# Editing a minibinder against an Alistipes tetratricopeptide repeat protein

The surface covered by the binder was mostly helical: a hydrophobic patch near the target's N-terminus, then a mixed aromatic and charged stretch, and finally a polar loop. The target was a tetratricopeptide repeat protein from Alistipes, possibly just one domain of it, and the binder was a 65-residue design with two helices. All structures and binding outcomes here were computed, and none was tested experimentally.

Target: MGDPADLVALIDAAIESNPENVDLWFGRGRIFFALKQYDESIASFRKVVELKPDLFEGNYYLGVFYTIKADEMNKVMNEKQYSSQAAYDADLKAANAVYMEAIPWFEKAHELKADDFNTLDMLKQLCFRLRDEPGIQEKYDKYFPLWKAAKGE

Starting binder: QSRKEEKAEELIEIFKEMFKFEEEAMEFQNENGGTEEAKEIFAERMEEIDEQQFEKLYELLEKFQ

Structure prediction before any mutation:
């Protein structure tokens, strides 16, 4: 029975002594994700990709964490009663901006492992969701056939 | 000091091990495609890895108190 704060303190002390150790930053990000603290998870994984830009898992997880953050924003929106269309549109725009943050990280992951189905699945879904955003329809047209081929259809 | 270094080294090894389990889970998911069954198996494995990781980390905290 431990206090998560003590665990975070342990990790952060180790990082203070080993600030460029990728395993520590990766672990920090995964721990914060398990604790549902998505901003801290994203911050940790941004450090991972800074230290190892070609690490597939760093880029992939960063895309996932942005996506889940945006999913939580949408969940809050779905439970909220809006007093105006403008308030709803502002929240929708904010959530979509966070979804947009995920795309370049998944694109890098795809460059690193071109046949990774999970990455193509995320790109296809995100690009479809965001297809009205500038430039995203072209990305959907690029990734949908690749997704379909990787799926085995 | 030396104790701090030992804690950091053990923590690093725990994270390396969990990362390896995560890599294996991801590779298994890709080999089994995008079926709902494969997605469920992957999600369950990731929860198991998280639980195991927390267990090891709290054991480490107790070891060095």
């Amino acid at each position: 029975m431990g206090d998560p704060a003590d665990l975070v303190a342990l990790i952060d002390a180790a990082i203070e002594s080993n600030p460029e150790n990728v395993d520590l930053w990766f672990g920090r990000g995964r721990i914060f994700f398990a604790l549902k603290q998505y901003d801290e998870s994203i911050a940790s994984f941004r450090k991972v990709v800074e230290l190892k830009p070609d690490l597939f898992e760093g880029n992939y997880y960063l895309g996932v964490f942005y996506t889940i953050k945006a999913d939580e924003m949408n969940k809050v929106m779905n439970e909220k009663q809006y007093s105006s269309q403008a308030a709803y549109d502002a929240d929708l725009k904010a959530a979509n901006a966070v979804y947009m943050e995920a795309i370049p990280w998944f694109e890098k992951a795809h460059e690193l492992k071109a046949d990774d189905f999970n990455t193509l699945d995320m790109l296809k879904q995100l690009c479809f969701r965001l297809r009205d955003e500038p430039g995203i329809q072209e990305k959907y047209d690029k990734y949908f056939p690749l997704w379909k081929a990787a799926k085995g259809e | 000091q030396s104790r701090k270094e030992e804690k950091a080294e053990e923590l690093i090894e725990i994270f390396k091990e969990m990362f390896k389990f995560e890599e294996e889970a991801m590779e298994f998911q890709n080999e089994n495609g995008g079926t709902e069954e494969a997605k469920e198996i992957f999600a369950e494995r990731m929860e198991e890895i998280d639980e195991q990781q927390f267990e090891k980390l709290y054991e480490l905290l107790e070891k060095f108190q």

Each variant was made from, and compared with, the best design so far, called the reference. Edited residues always belong to the binder.

## 1. L11T+Q29H+N30K

Binder L11 lay against target L10, I11 and L24, Q29 hydrogen-bonded to target N118, and N30 to D116 and the adjoining backbone. Following these edits, the complex was predicted to be far less stable. H29 kept its bond, but T11 reached only target A14, and K30 lost its bonds and sat near the like-charged target K113. Both hydrophobic cover and polar pairing probably suffered.

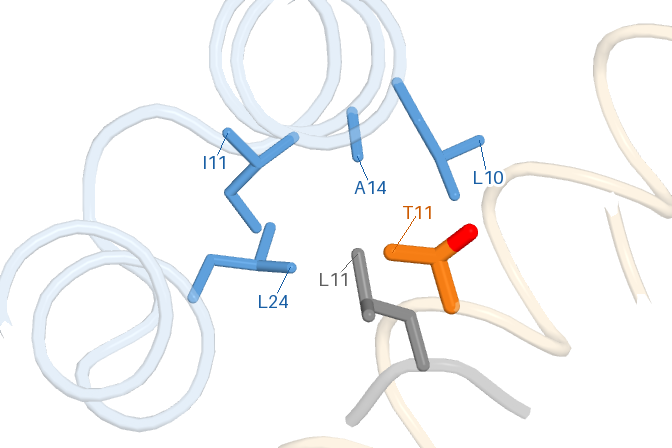
L11T beside target L10, I11, A14 and L24, with the old side chain gray, the new one orange and target residues blue. Dashes in these pictures mark polar contacts in a single prediction; the text follows the consensus of the predictions, so the two can differ.

## 2. F15R+E22A+M46Q

Binder F15 spanned target I11, D23, L24, G27 and I31, E22 formed a salt bridge with target R30, and M46 grazed R30 and Y61. With these edits engineered in, the target was expected to find the binder a far looser partner. No reliable binding mode emerged. Putting a charge into a largely hydrophobic site while deleting a salt bridge was a plausible cause.

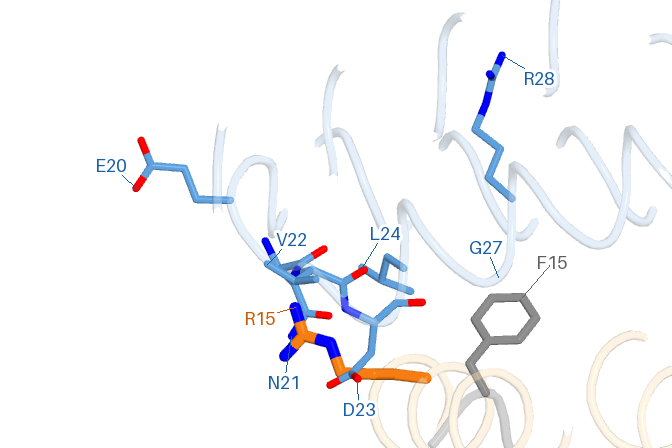
F15R, overlaid on the reference pose, near target D23, L24, G27 and R28.

## 3. D50K+Q53R+L61K

On the binder's second helix, D50 paired with target R30, Q53 touched I31, and L61 covered D6, L7 and L10. The variant's predicted affinity sank far below the reference, and its placement was uncertain. K50 may have repelled R30, and lysine seemed a poor fit for the leucine patch.

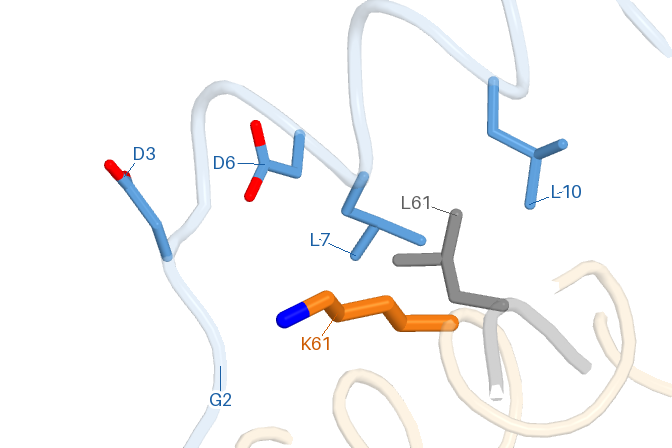
L61K with target D6, L7 and L10.

## 4. F19Q

Binder F19 rested on target F26 and E57. This single edit gave a better predicted binder. Q19 stayed against F26 but no longer pressed on E57, suggesting that a polar amide suited this acidic edge better than a nonpolar ring. F19Q was carried forward in the new reference.

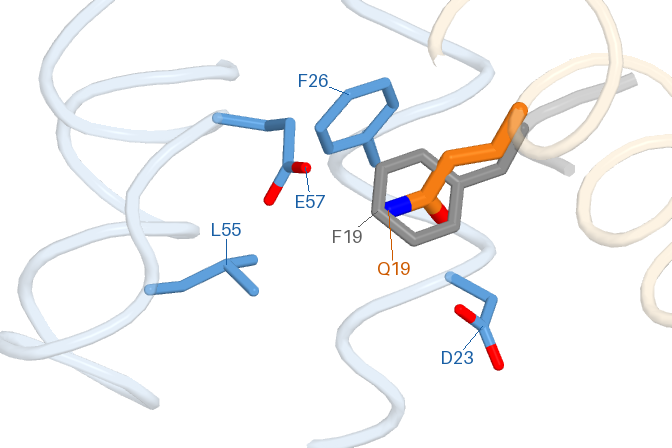
F19Q with target D23, F26, L55 and E57.

## 5. E27N

Binder E27 had no lasting contact with the target. Following E27N, the modelled complex was about equally stable. N27 also stayed clear, which probably explained why losing the charge mattered little. The reference was kept.

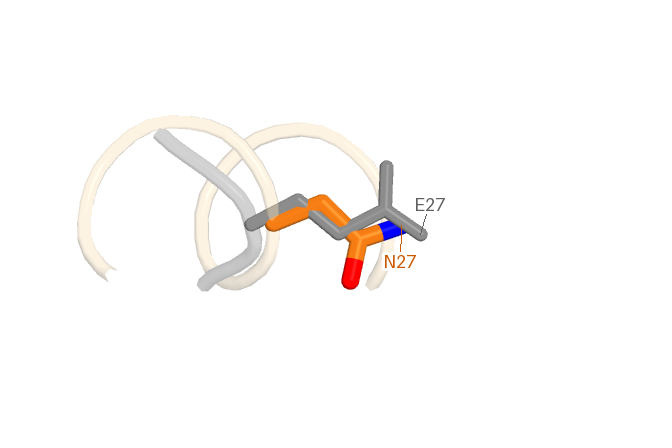
E27N, with no target residue near enough to draw.

## 6. E22D+N30Q+L57A

Binder E22 paired with target R30, N30 hydrogen-bonded along D116 to N118, and L57 lay on L7 and I31. The target was predicted to find this variant a looser partner. D22 kept the salt bridge and added a bond to target Y61, while Q30 shifted to the D115 and F117 backbone. A57 scarcely reached the target, so lost hydrophobic packing may have outweighed the new bond.

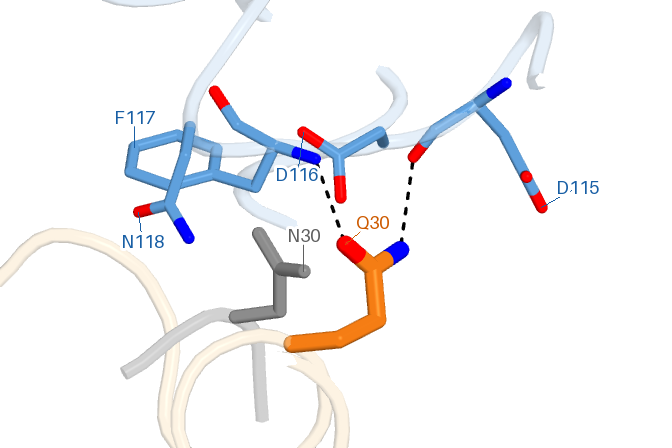
N30Q with target D115, D116, F117 and N118.

## 7. N30S

Binder N30 hydrogen-bonded to target D116 and N118 and to the backbone of F117 and N118. The variant's predicted affinity stayed roughly level with the reference. S30 retained the bonds to D116 and the F117 backbone, so a small hydroxyl apparently sufficed. The edit was not kept.

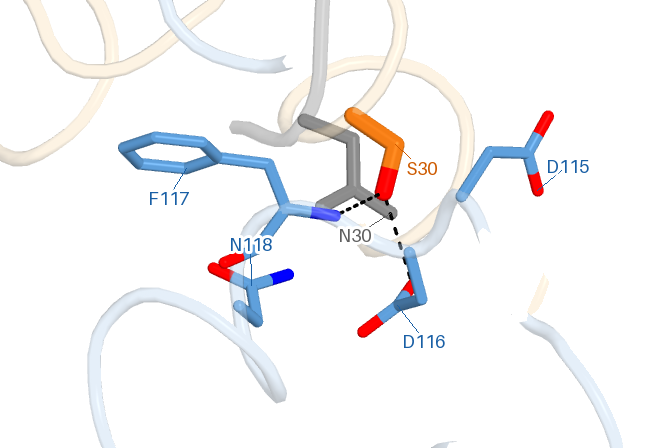
N30S with target residues D115 to N118.

## 8. F15S+K16Y+Q29L

Binder F15 covered target I11, L24, G27 and I31, K16 touched D23, and Q29 touched N118. The outcome was a far worse predicted binder, with no dependable pose. Serine could hardly fill the ring's space, making F15S the likeliest cause, though it was not tested alone.

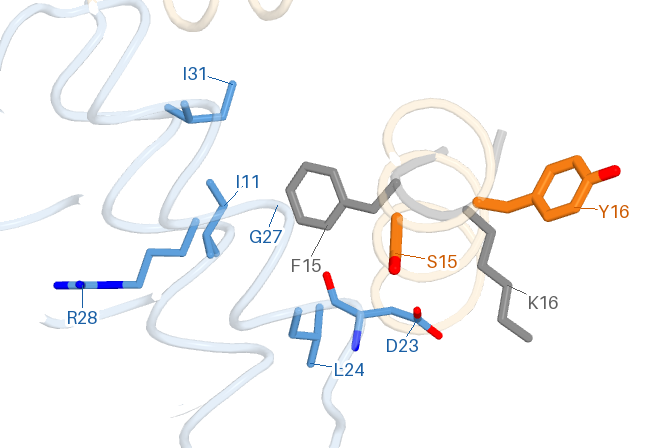
F15S and K16Y, overlaid on the reference pose, near target I11, D23, L24 and I31.

## 9. Q19R+N30H+L60F

Binder Q19 touched target F26, N30 bonded to the D116 to N118 segment, and L60 only brushed L10. Following these edits, the complex was computed to be less stable. R19 gained a salt bridge with target D23 and F60 settled on L10, but H30 merely leaned on D115. Its lost hydrogen bonds may have cost more than those gains repaid.

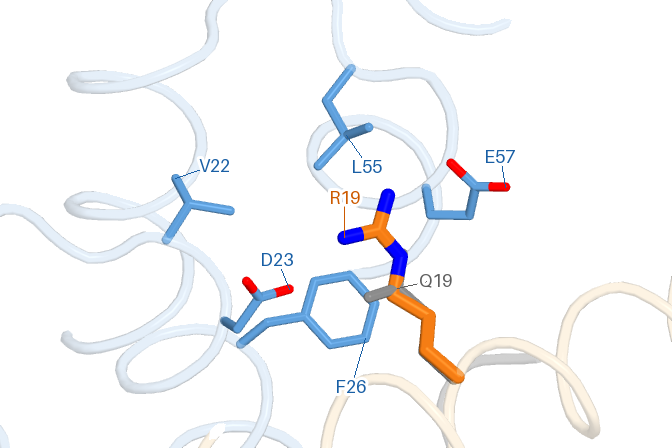
Q19R with target D23, F26, L55 and E57.

## 10. M26L+Q29L+G33K

Binder M26 lay on target F56 and Y60, Q29 touched N118, and G33, in the loop, hardly reached F117. With these edits, the target was expected to find the binder a tighter partner. L26 sat against target Y60 and Y61, its backbone bonding to N118, and L29 remained against N118. K33 lay along F117 and hydrogen-bonded to the A150 backbone, although binder N30 lost its bond to D116. Better aromatic packing and a longer interface could both have helped. All three edits joined F19Q in the new reference.

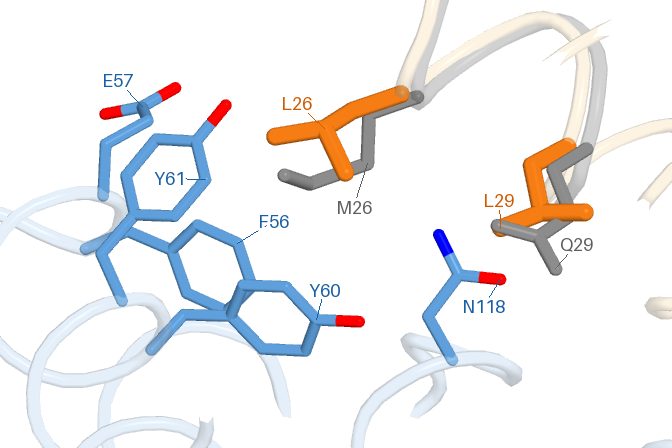
M26L and Q29L with target F56, Y60, Y61 and N118.

## 11. L26Q+M46F+E55R

Binder L26 contacted target Y60 and Y61, M46 skimmed R30 and Y61, and E55 had no steady partner. The variant's predicted affinity stayed about level. Q26 gave up the tyrosines for another bond to target N118, F46 reached R30, F33 and Y61, and R55 remained free. Gains and losses may have cancelled, and the reference stood.

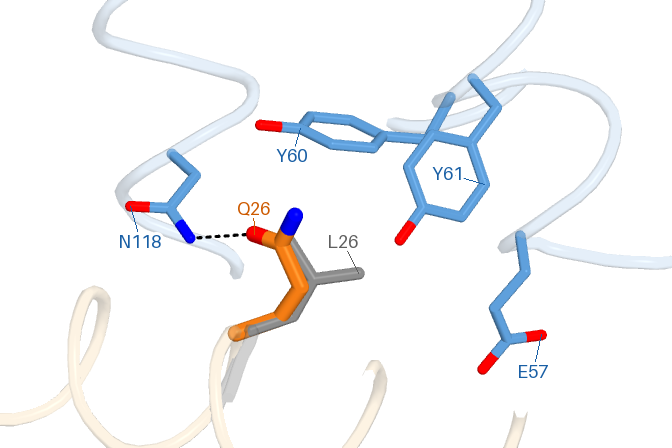
L26Q with target E57, Y60, Y61 and N118.

## 12. I12K+L57K+Y58L

Binder I12 touched target N21 and L24, and L57 touched L7 and I31. Y58 lay across target M1, G2, D3 and L7, hydrogen-bonding to the backbone. The result was a far worse predicted binder that could not be placed with confidence. Two lysines facing hydrophobic residues, together with the loss of the tyrosine hydroxyl, probably undermined this end of the interface.

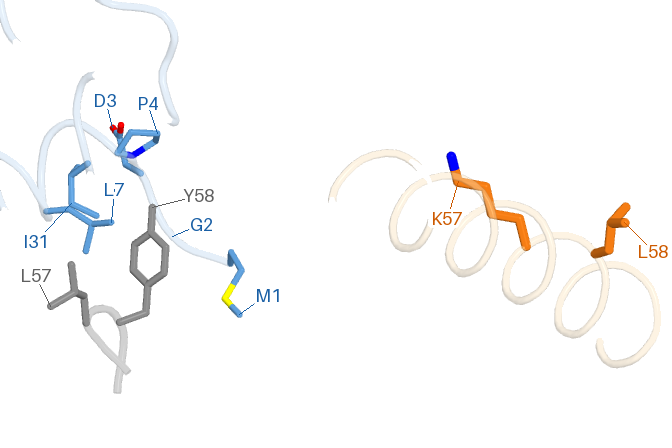
Y58L and L57K, overlaid on the reference pose, near the target's N-terminus, L7 and I31.

## 13. D50P+F54I+E55D

Binder D50 paired with target R30 and touched A34, F54 covered L7, I31, A34 and L35, and E55 was unengaged. Following these edits, the modelled complex was far less stable. P50 lost the salt bridge, I54 reached only L7 and I31, and D55 stayed free. Proline, which lacks a backbone NH, may also have strained the helix.

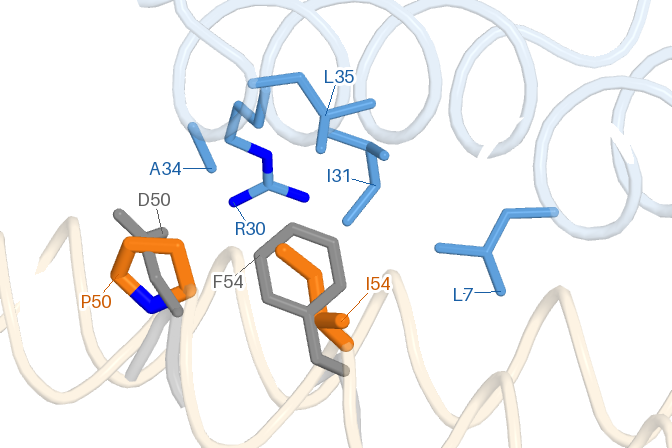
F54I and D50P with target L7, R30, I31, A34 and L35.

## 14. N30S

In the current reference, binder N30 bonded only to the target's F117 backbone. With N30S, the target was predicted to find an essentially unchanged partner. S30 kept that bond and added others to D116 and N118. The extra bonds did not explain the flat outcome, and the edit was again left out.

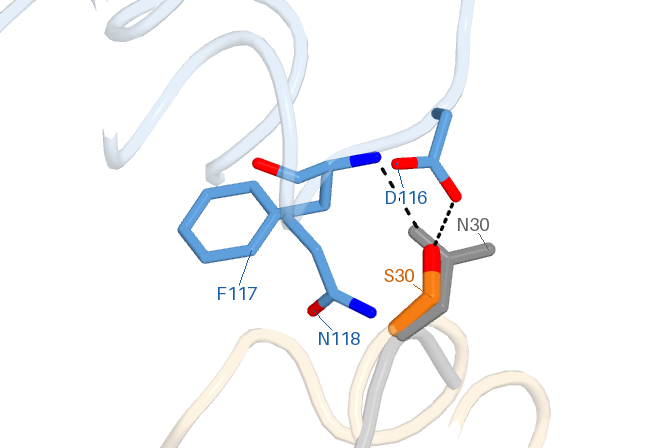
N30S with target D116, F117 and N118.

## 15. E27N

Binder E27 still made no persistent contact. The variant's predicted affinity stayed near the reference. N27 found no partner either, consistent with a position outside the interface, and was not adopted.

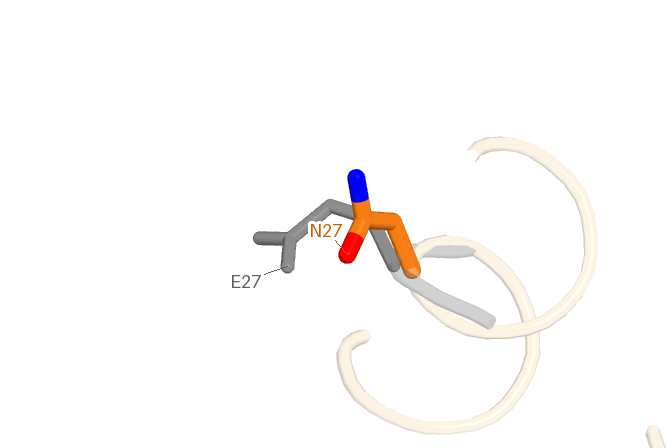
E27N, with no target residue within drawing range.

## 16. A8T

Binder A8 sat against target A14. A8T brought no appreciable change in predicted binding. T8 held the same contact, suggesting room for a slightly larger side chain but no reward for it. The reference kept alanine.

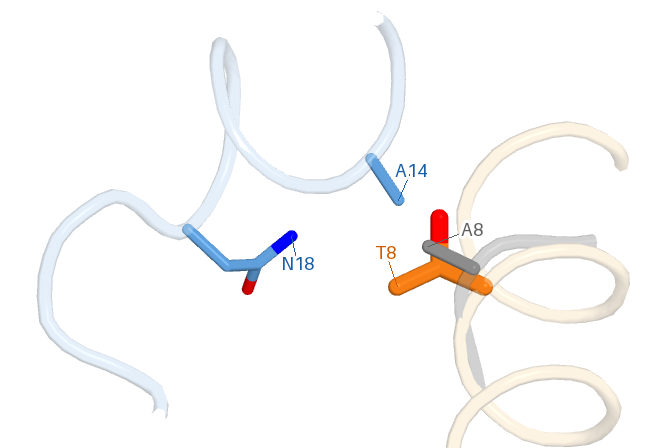
A8T with target A14 and N18.

## 17. F15I+E23L+L57F

Binder F15 covered target I11, L24, G27 and I31, E23 lay close to the like-charged E57, and L57 touched L7 and I31. Following these edits, the complex was predicted to be less stable. L23 removed the charge clash and F57 kept both partners, but I15 lost I11 and I31 and met D23 instead. Hydrophobicity without the ring's reach was probably insufficient.

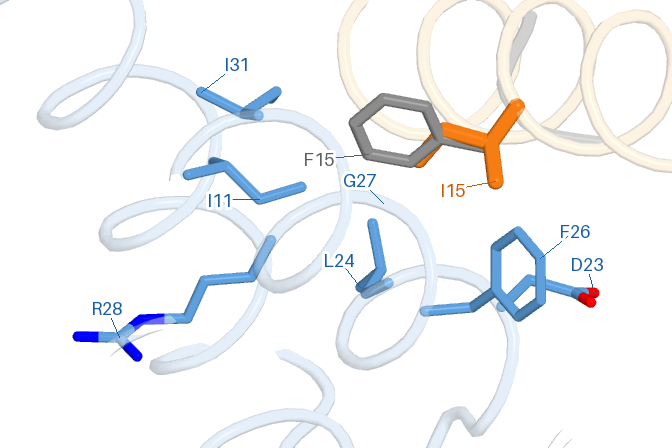
F15I with target I11, D23, L24, G27 and I31.

## 18. L60V

Binder L60 made only glancing contact with target L10. The target was expected to find the L60V variant much the same partner. V60 rested on L10, while a few contacts elsewhere loosened. This peripheral site seemed to matter little, and the edit was not retained.

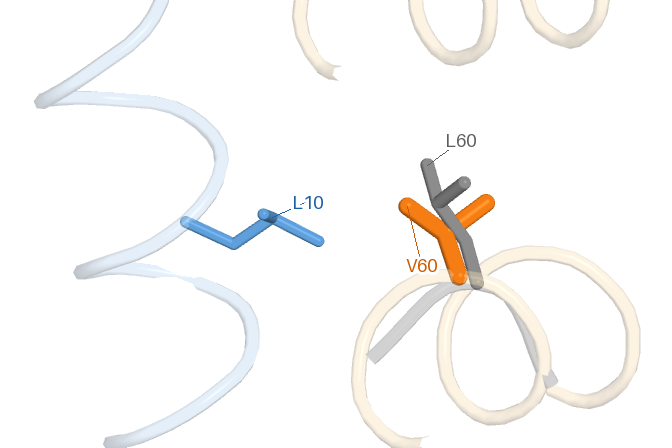
L60V with target L10.

## 19. K7E

Binder K7 leaned on target L10. The variant's predicted affinity stayed about level, leaving the reference in place. E7 made the same contact, so the side chain's aliphatic stem probably mattered more than its charge.

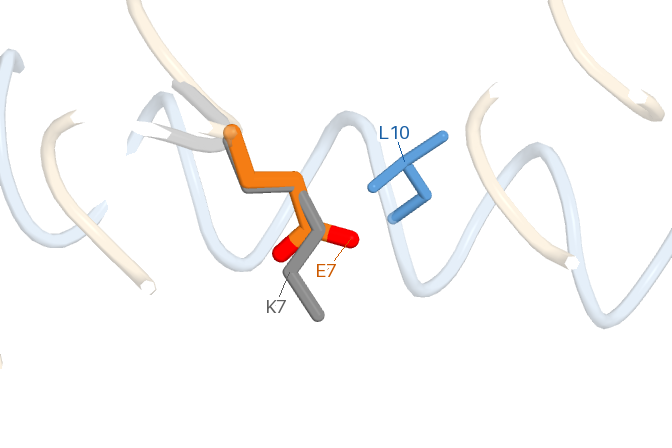
K7E with target L10.

## What this target wants from a binder

The best design overall was variant 10, carrying F19Q+M26L+Q29L+G33K. It was predicted to bind better than the starting design, with a confidently modelled interface.

Final binder: QSRKEEKAEELIEIFKEMQKFEEEALEFLNENKGTEEAKEIFAERMEEIDEQQFEKLYELLEKFQ

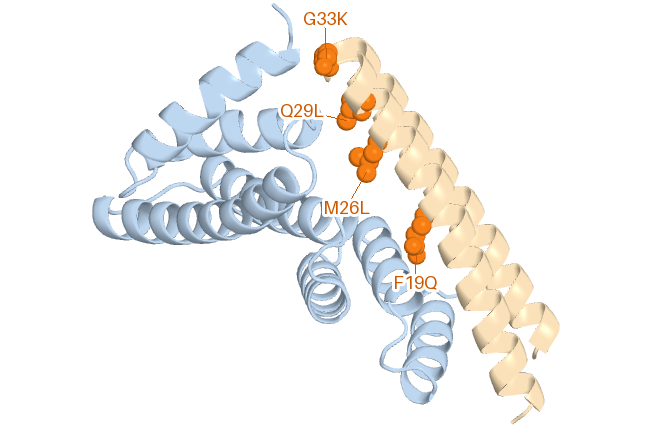
The final complex, with the target pale blue, the binder pale orange and the changed side chains as orange spheres.

The predictions favored broad hydrophobic cover of target L7, L10, I11, L24 and I31, supplied by aliphatic side chains at binder 11, 12, 57 and 61 and aromatic rings at 15 and 54, with Y58 bonding to the target's N-terminal backbone. They also favored acids at binder 22 and 50 around target R30, and the best design kept binder K39 paired with target D121. Most of this was inferred from combined edits, so individual contributions remained uncertain.

The only isolated gain was glutamine at binder 19, beside target F26. Leucines at 26 and 29 and lysine at 33 were favored as a set, and asparagine or serine served at 30. Binder positions 7, 8, 27 and 60 tolerated the single edits tried. The predictions argued against placing charges or small side chains on the hydrophobic patch, removing the acids facing R30, putting proline in the second helix, or using larger residues at binder 30.